An exposed β-strand edge flanked by hydrophobic and charged side chains poses a mixed chemical problem: a binder must satisfy backbone hydrogen bonds and cover nonpolar surface without burying unpaired charges. The target presenting this site is a HicB-like antitoxin domain-containing protein from Eubacteriaceae.

Target sequence: MLKIYPAVYHTEDGKIICHFPDLPEVPAFSGEDKESVAEKAKEVLGRYYVKKSQDRETIPDPSNARLMQAEGDDVIEYVYTDIDQYWDNTKAKEIWV

Starting minibinder, 63 residues: HEIEVYEEGGYRIYRVVVPPDVTHDDLIEVIKEVERRAGTDNVLVRPAIENDEWVIYVFVPLN

All structures and changes in binding described here come from computation, not experiment.

Initially, the binder's third strand pairs with target Tyr78 through Val45, and binder Arg46 forms a salt bridge with target Glu77. The first helix covers target Leu2, Ile4, Tyr78 and Tyr80, while binder Trp54 lies against target Ala65 and Arg66. All substitutions are in the binder, and each variant is built from and compared with the baseline, the best design so far.

## Variant 1

L44E with V45I sharply decreases predicted affinity, and no reliable complex emerges. In the baseline, binder Leu44, beside the strand-pairing Val45, grazes target Lys34, Ala38 and Glu77. A glutamate here might be repelled by Glu77, although neither substitution is tested alone.

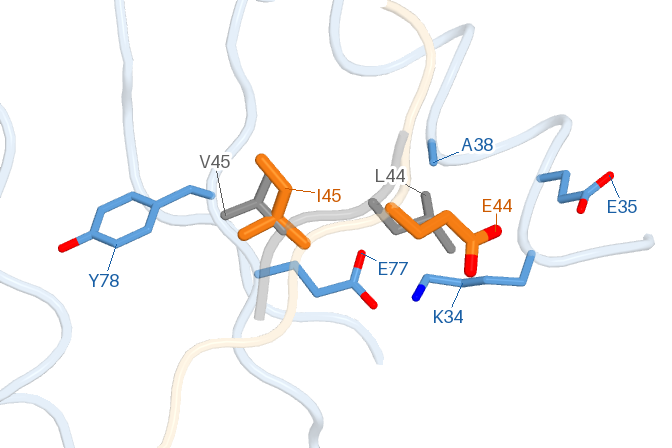
L44E and V45I overlaid on the baseline pose, with old side chains gray, new ones orange, and target Lys34, Glu35, Ala38, Glu77 and Tyr78 blue. Here and below, any dashes link polar atoms that lie close in one sampled model; the text goes by what most predictions agree on, which may be fewer bonds.

## Variant 2

V45L with P61H leaves predicted affinity essentially unchanged. Binder Leu45 keeps the backbone hydrogen bond to target Tyr78 and reaches Tyr80, while His61, on the binder's fourth strand, newly meets target Glu35. The added contacts bring no net benefit, and the baseline stands.

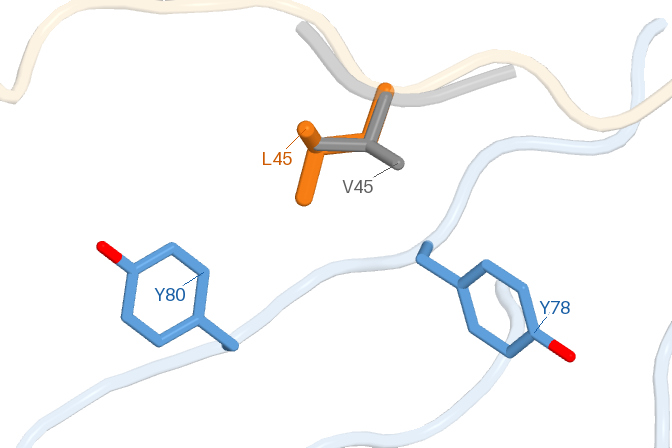
V45L beside target Tyr78 and Tyr80.

## Variant 3

V22A and N51G together are expected to help greatly, and both are carried forward. Their own contacts do not explain this: binder position 22 only brushes target Asn64 before and after, and position 51 has no persistent partner. Binder His24, however, gains packing and a hydrogen bond with target Tyr78, so the smaller loop residues may let the helix settle differently.

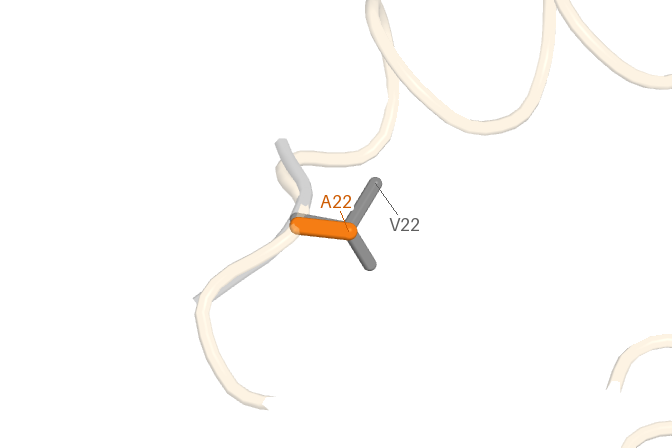
V22A, with no target residue near enough to show.

## Variant 4

With I28F and V45I, predicted affinity increases, giving a new baseline. On the binder helix, Phe28 retains target Leu2 and Tyr80 but loses Ile4; Ile45 preserves strand pairing and adds contact with Tyr80. Binder Lys32 trades Leu2 packing for a hydrogen bond to Tyr80, and binder Asp41 loses its backbone bond to target Lys42. Fuller enclosure of Tyr80 may underlie the joint gain.

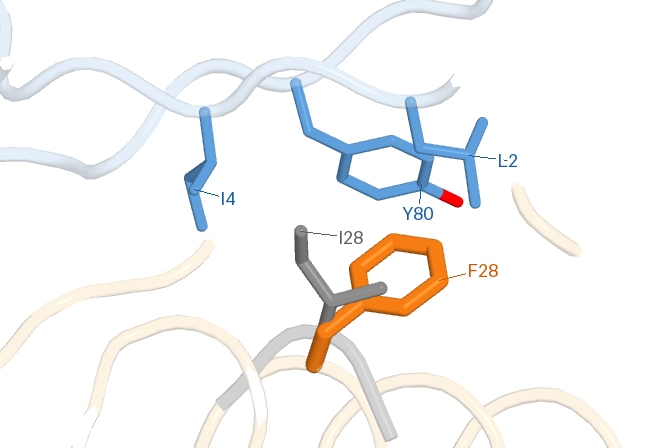
I28F beside target Leu2, Ile4 and Tyr80.

## Variant 5

I45V with P47I is expected to hurt severely. Binder Pro47 nestles among target Ala65, Ile76 and Tyr78 in the baseline, whereas the variant cannot be placed reliably. Since valine served at position 45 earlier, losing proline's compact, rigid ring is the likelier cause.

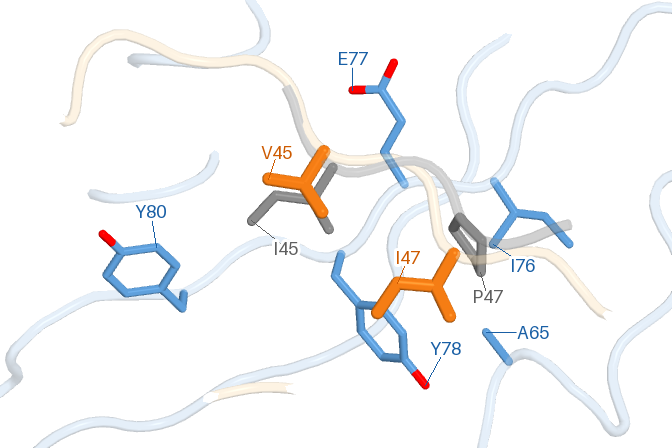
P47I and I45V overlaid on the baseline pose, near target Ala65, Ile76, Tyr78 and Tyr80.

## Variant 6

L27M and W54Y cause a large decrease in predicted affinity, leaving the binding mode uncertain. Beforehand, binder Leu27 rests on target Tyr78, and binder Trp54 on target Ala65 and Arg66. Methionine is more flexible and tyrosine smaller, but this pair cannot separate their effects.

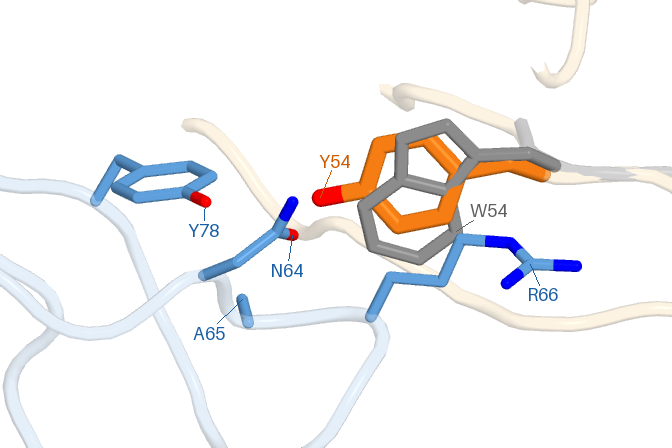
W54Y overlaid on the baseline pose, near target Asn64, Ala65, Arg66 and Tyr78.

## Variant 7

When L27M accompanies P47I, predicted affinity falls steeply. Both original residues touch target Tyr78, one from the helix and one from the strand. No dependable complex results, perhaps because the fit around that ring is disturbed from both directions.

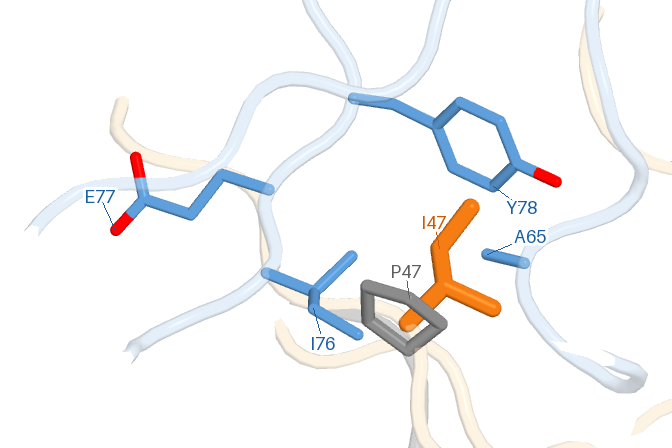
P47I overlaid on the baseline pose, near target Ala65, Ile76 and Tyr78.

## Variant 8

L44I, I45V and E53Y are expected to hurt greatly, with no well-defined complex. Baseline contacts offer little explanation: binder Leu44 is peripheral and Glu53 has no steady partner. Shortening binder Ile45, which touches target Tyr78 and Tyr80, merely restores a previously accepted residue.

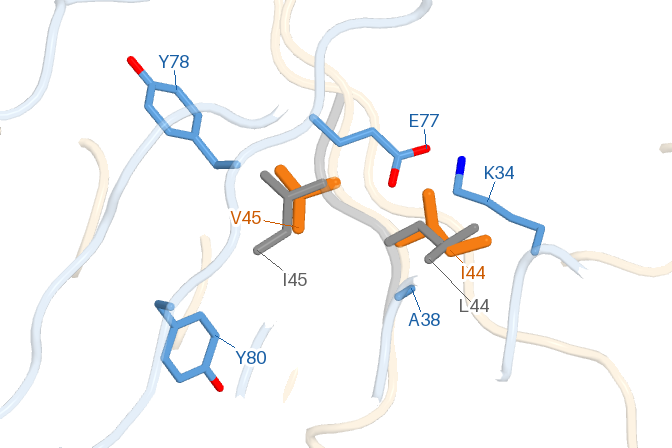
I45V and L44I overlaid on the baseline pose, near target Glu77, Tyr78 and Tyr80.

## Variant 9

K32Y plus W54D decreases predicted affinity drastically. The pair replaces the lysine that hydrogen-bonds to target Tyr80 and the indole covering target Ala65 and Arg66. Aspartate may be too small to supply that cover, though the variant's contacts remain unresolved.

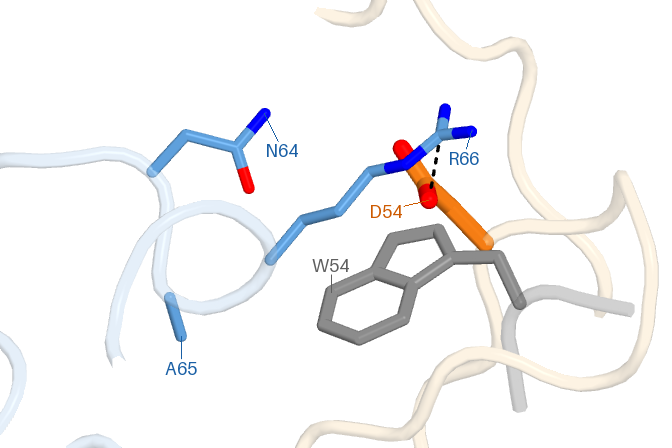
W54D beside target Asn64, Ala65 and Arg66.

## Variant 10

F28Y and I31W are expected to hurt substantially. In the baseline helix, Phe28 touches target Leu2 and Tyr80, and binder Ile31 also meets Tyr80. An added hydroxyl and a bulky indole could crowd this patch, but no trustworthy arrangement is available to confirm it.

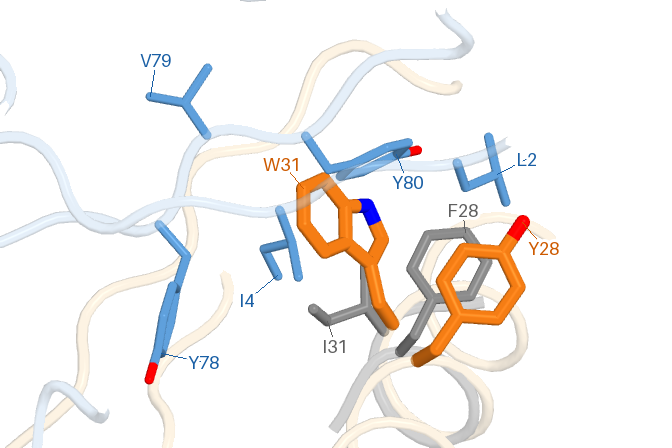
F28Y and I31W overlaid on the baseline pose, near target Leu2, Ile4 and Tyr80.

## Variant 11

With I31V and R46K, predicted affinity drops far below the baseline, and the binder's placement becomes uncertain. Valine may reach target Tyr80 less well. Lysine keeps the charge of binder Arg46 but lacks its flat guanidinium group, possibly weakening the salt bridge to target Glu77 and packing against target Val75.

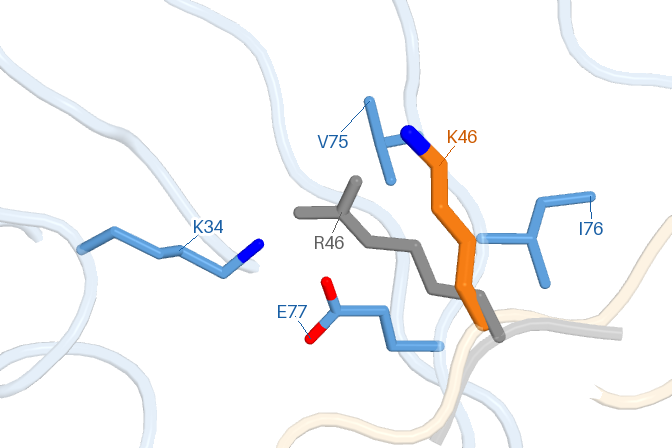
R46K overlaid on the baseline pose, near target Lys34, Val75 and Glu77.

## Variant 12

F28L, I45V and W54Y increase predicted affinity, and all enter the baseline. Binder Leu28 recovers target Ile4 while keeping Leu2 and Tyr80, suggesting that an aliphatic chain fits this patch well. Binder Val45 retains both target tyrosines, and binder Tyr54 keeps target Arg66 but releases Ala65.

Elsewhere in the binder, Val43 gains contact with Tyr80, and Lys32 gives up its hydrogen bond to return to Leu2. No substitution earns sole credit, but tolerance of Tyr54 here points toward L27M as the liability in variant 6.

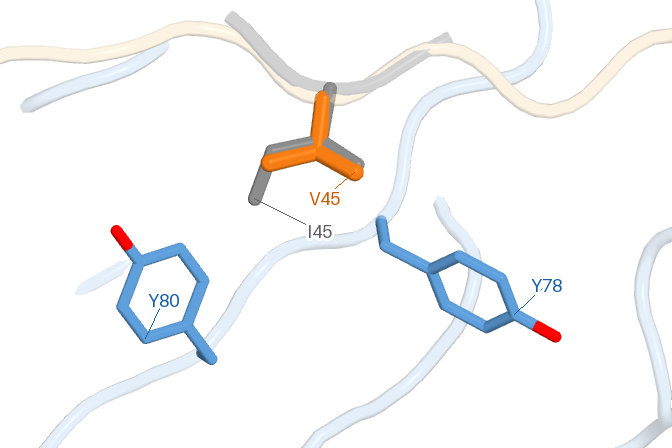
I45V beside target Tyr78 and Tyr80.

## Variant 13

A22L, L44I and V45L are expected to hurt. Binder Leu22 skims target Arg66 instead of Asn64, binder Ile44 packs against target Glu77, and binder Leu45 keeps valine's partners. Despite some new contacts elsewhere, binder His24 loses target Tyr78 and binder Val43 loses target Tyr80. The His24 change reverses that of variant 3, consistent with a preference for a small residue at position 22.

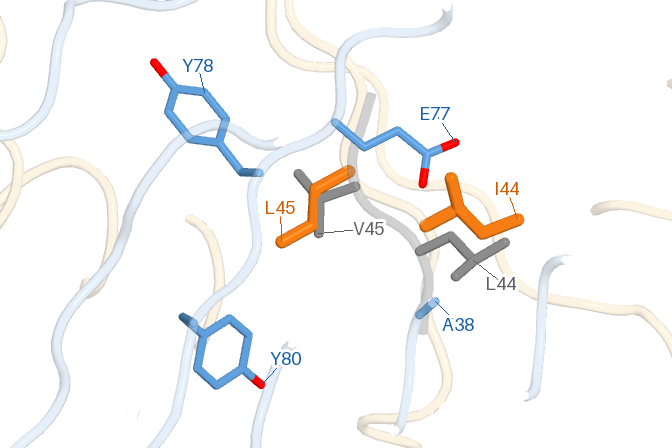
V45L and L44I beside target Ala38, Glu77, Tyr78 and Tyr80.

## Variant 14

L27Y with L28P greatly decreases predicted affinity and yields no credible complex. The two baseline leucines together cover target Leu2, Ile4, Tyr78 and Tyr80. Proline probably distorts the helix, and tyrosine may be too large for the space beside Tyr78.

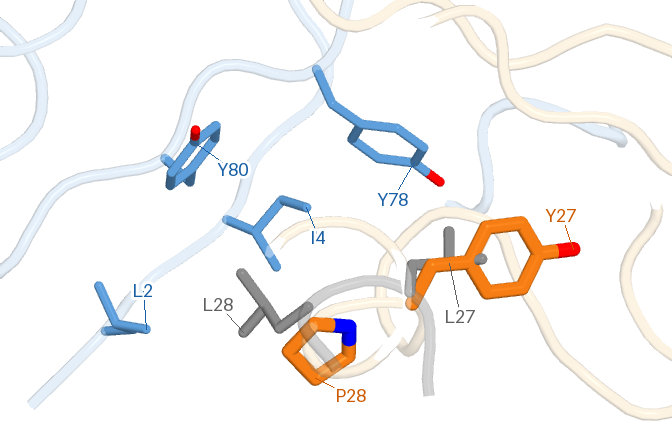
L28P and L27Y overlaid on the baseline pose, near target Leu2, Ile4, Tyr78 and Tyr80.

## Variant 15

E35I and Y54N are expected to hurt badly. In the baseline, the binder's helical Glu35 packs against and hydrogen-bonds to target Tyr80, while binder Tyr54 lies on target Arg66. Isoleucine cannot make that bond and asparagine has no ring, so either loss could explain why no clear binding mode appears.

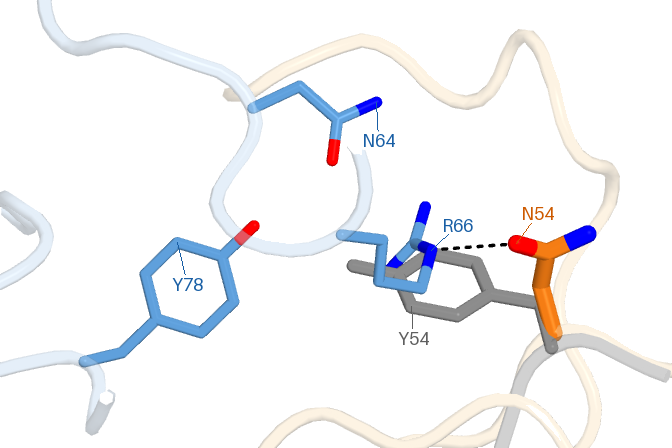
Y54N beside target Asn64, Arg66 and Tyr78.

## Variant 16

For E35F with Y54D, predicted affinity decreases sharply. Binder Phe35 still touches target Tyr80 without the hydrogen bond, and binder Asp54 adds a salt bridge to target Arg66. Binder Asp41 and Val43 gain backbone bonds to Tyr80, but binder His24 loses target Ile4 and Tyr78. The new polar contacts apparently cannot offset the losses.

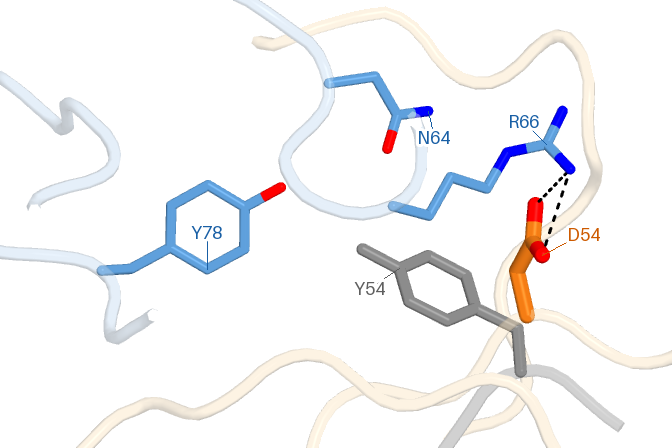
Y54D beside target Asn64, Arg66 and Tyr78.

## Variant 17

H24K, L44I and R46I are expected to hurt severely, and the complex is left undefined. Binder His24 ordinarily touches target Ile4, Pro62 and Tyr78, hydrogen-bonding to Tyr78 and the Ser63 backbone. Lysine is unlikely to reproduce that geometry, and isoleucine at position 46 cannot form the salt bridge to target Glu77.

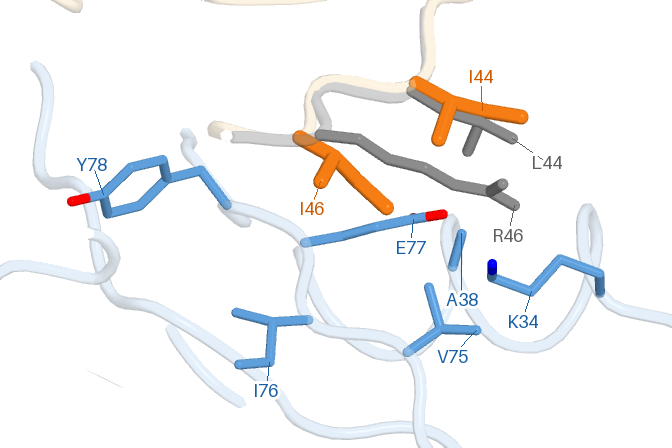
R46I and L44I overlaid on the baseline pose, near target Lys34, Val75 and Glu77.

## Final design and site preferences

The best design is variant 12, which carries V22A, I28L, N51G and W54Y relative to the start and has much higher predicted affinity.

Final sequence: HEIEVYEEGGYRIYRVVVPPDATHDDLLEVIKEVERRAGTDNVLVRPAIEGDEYVIYVFVPLN

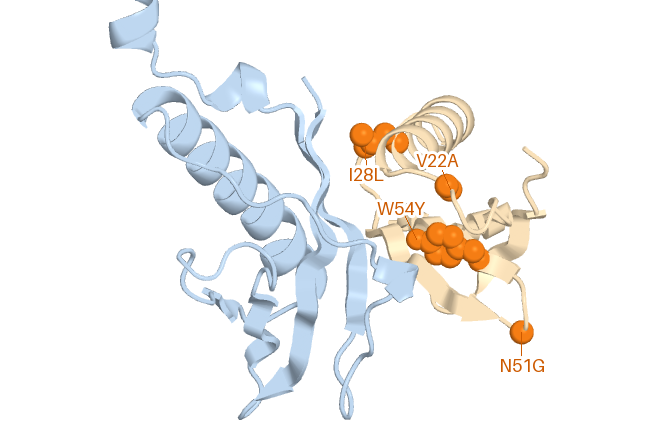
The final complex, with the target pale blue, the binder pale orange and side chains that differ from the start as orange spheres.

The predictions favor a binder that pairs a strand with target Tyr78 and surrounds both Tyr78 and Tyr80 with medium-sized nonpolar side chains: binder Leu27, Leu28, Ile31, Val43, Val45 and Pro47. Position 45 also accepts isoleucine or leucine in some backgrounds, and position 28 accepts phenylalanine.

Around this core, the favored design hydrogen-bonds binder His24 to target Ser63 and Tyr78, and binder Glu35 to target Tyr80. It pairs binder Arg46 with target Glu77, sets an aromatic residue at position 54 against target Arg66, and keeps binder loop positions 22 and 51 small.

The predictions disfavor combinations that replace binder Leu27, Ile31, Leu44, Arg46 or Pro47, remove the His24 or Glu35 hydrogen bonds, put proline in the helix, or make position 54 small and polar. Because substitutions always come in groups, these individual preferences remain inferences.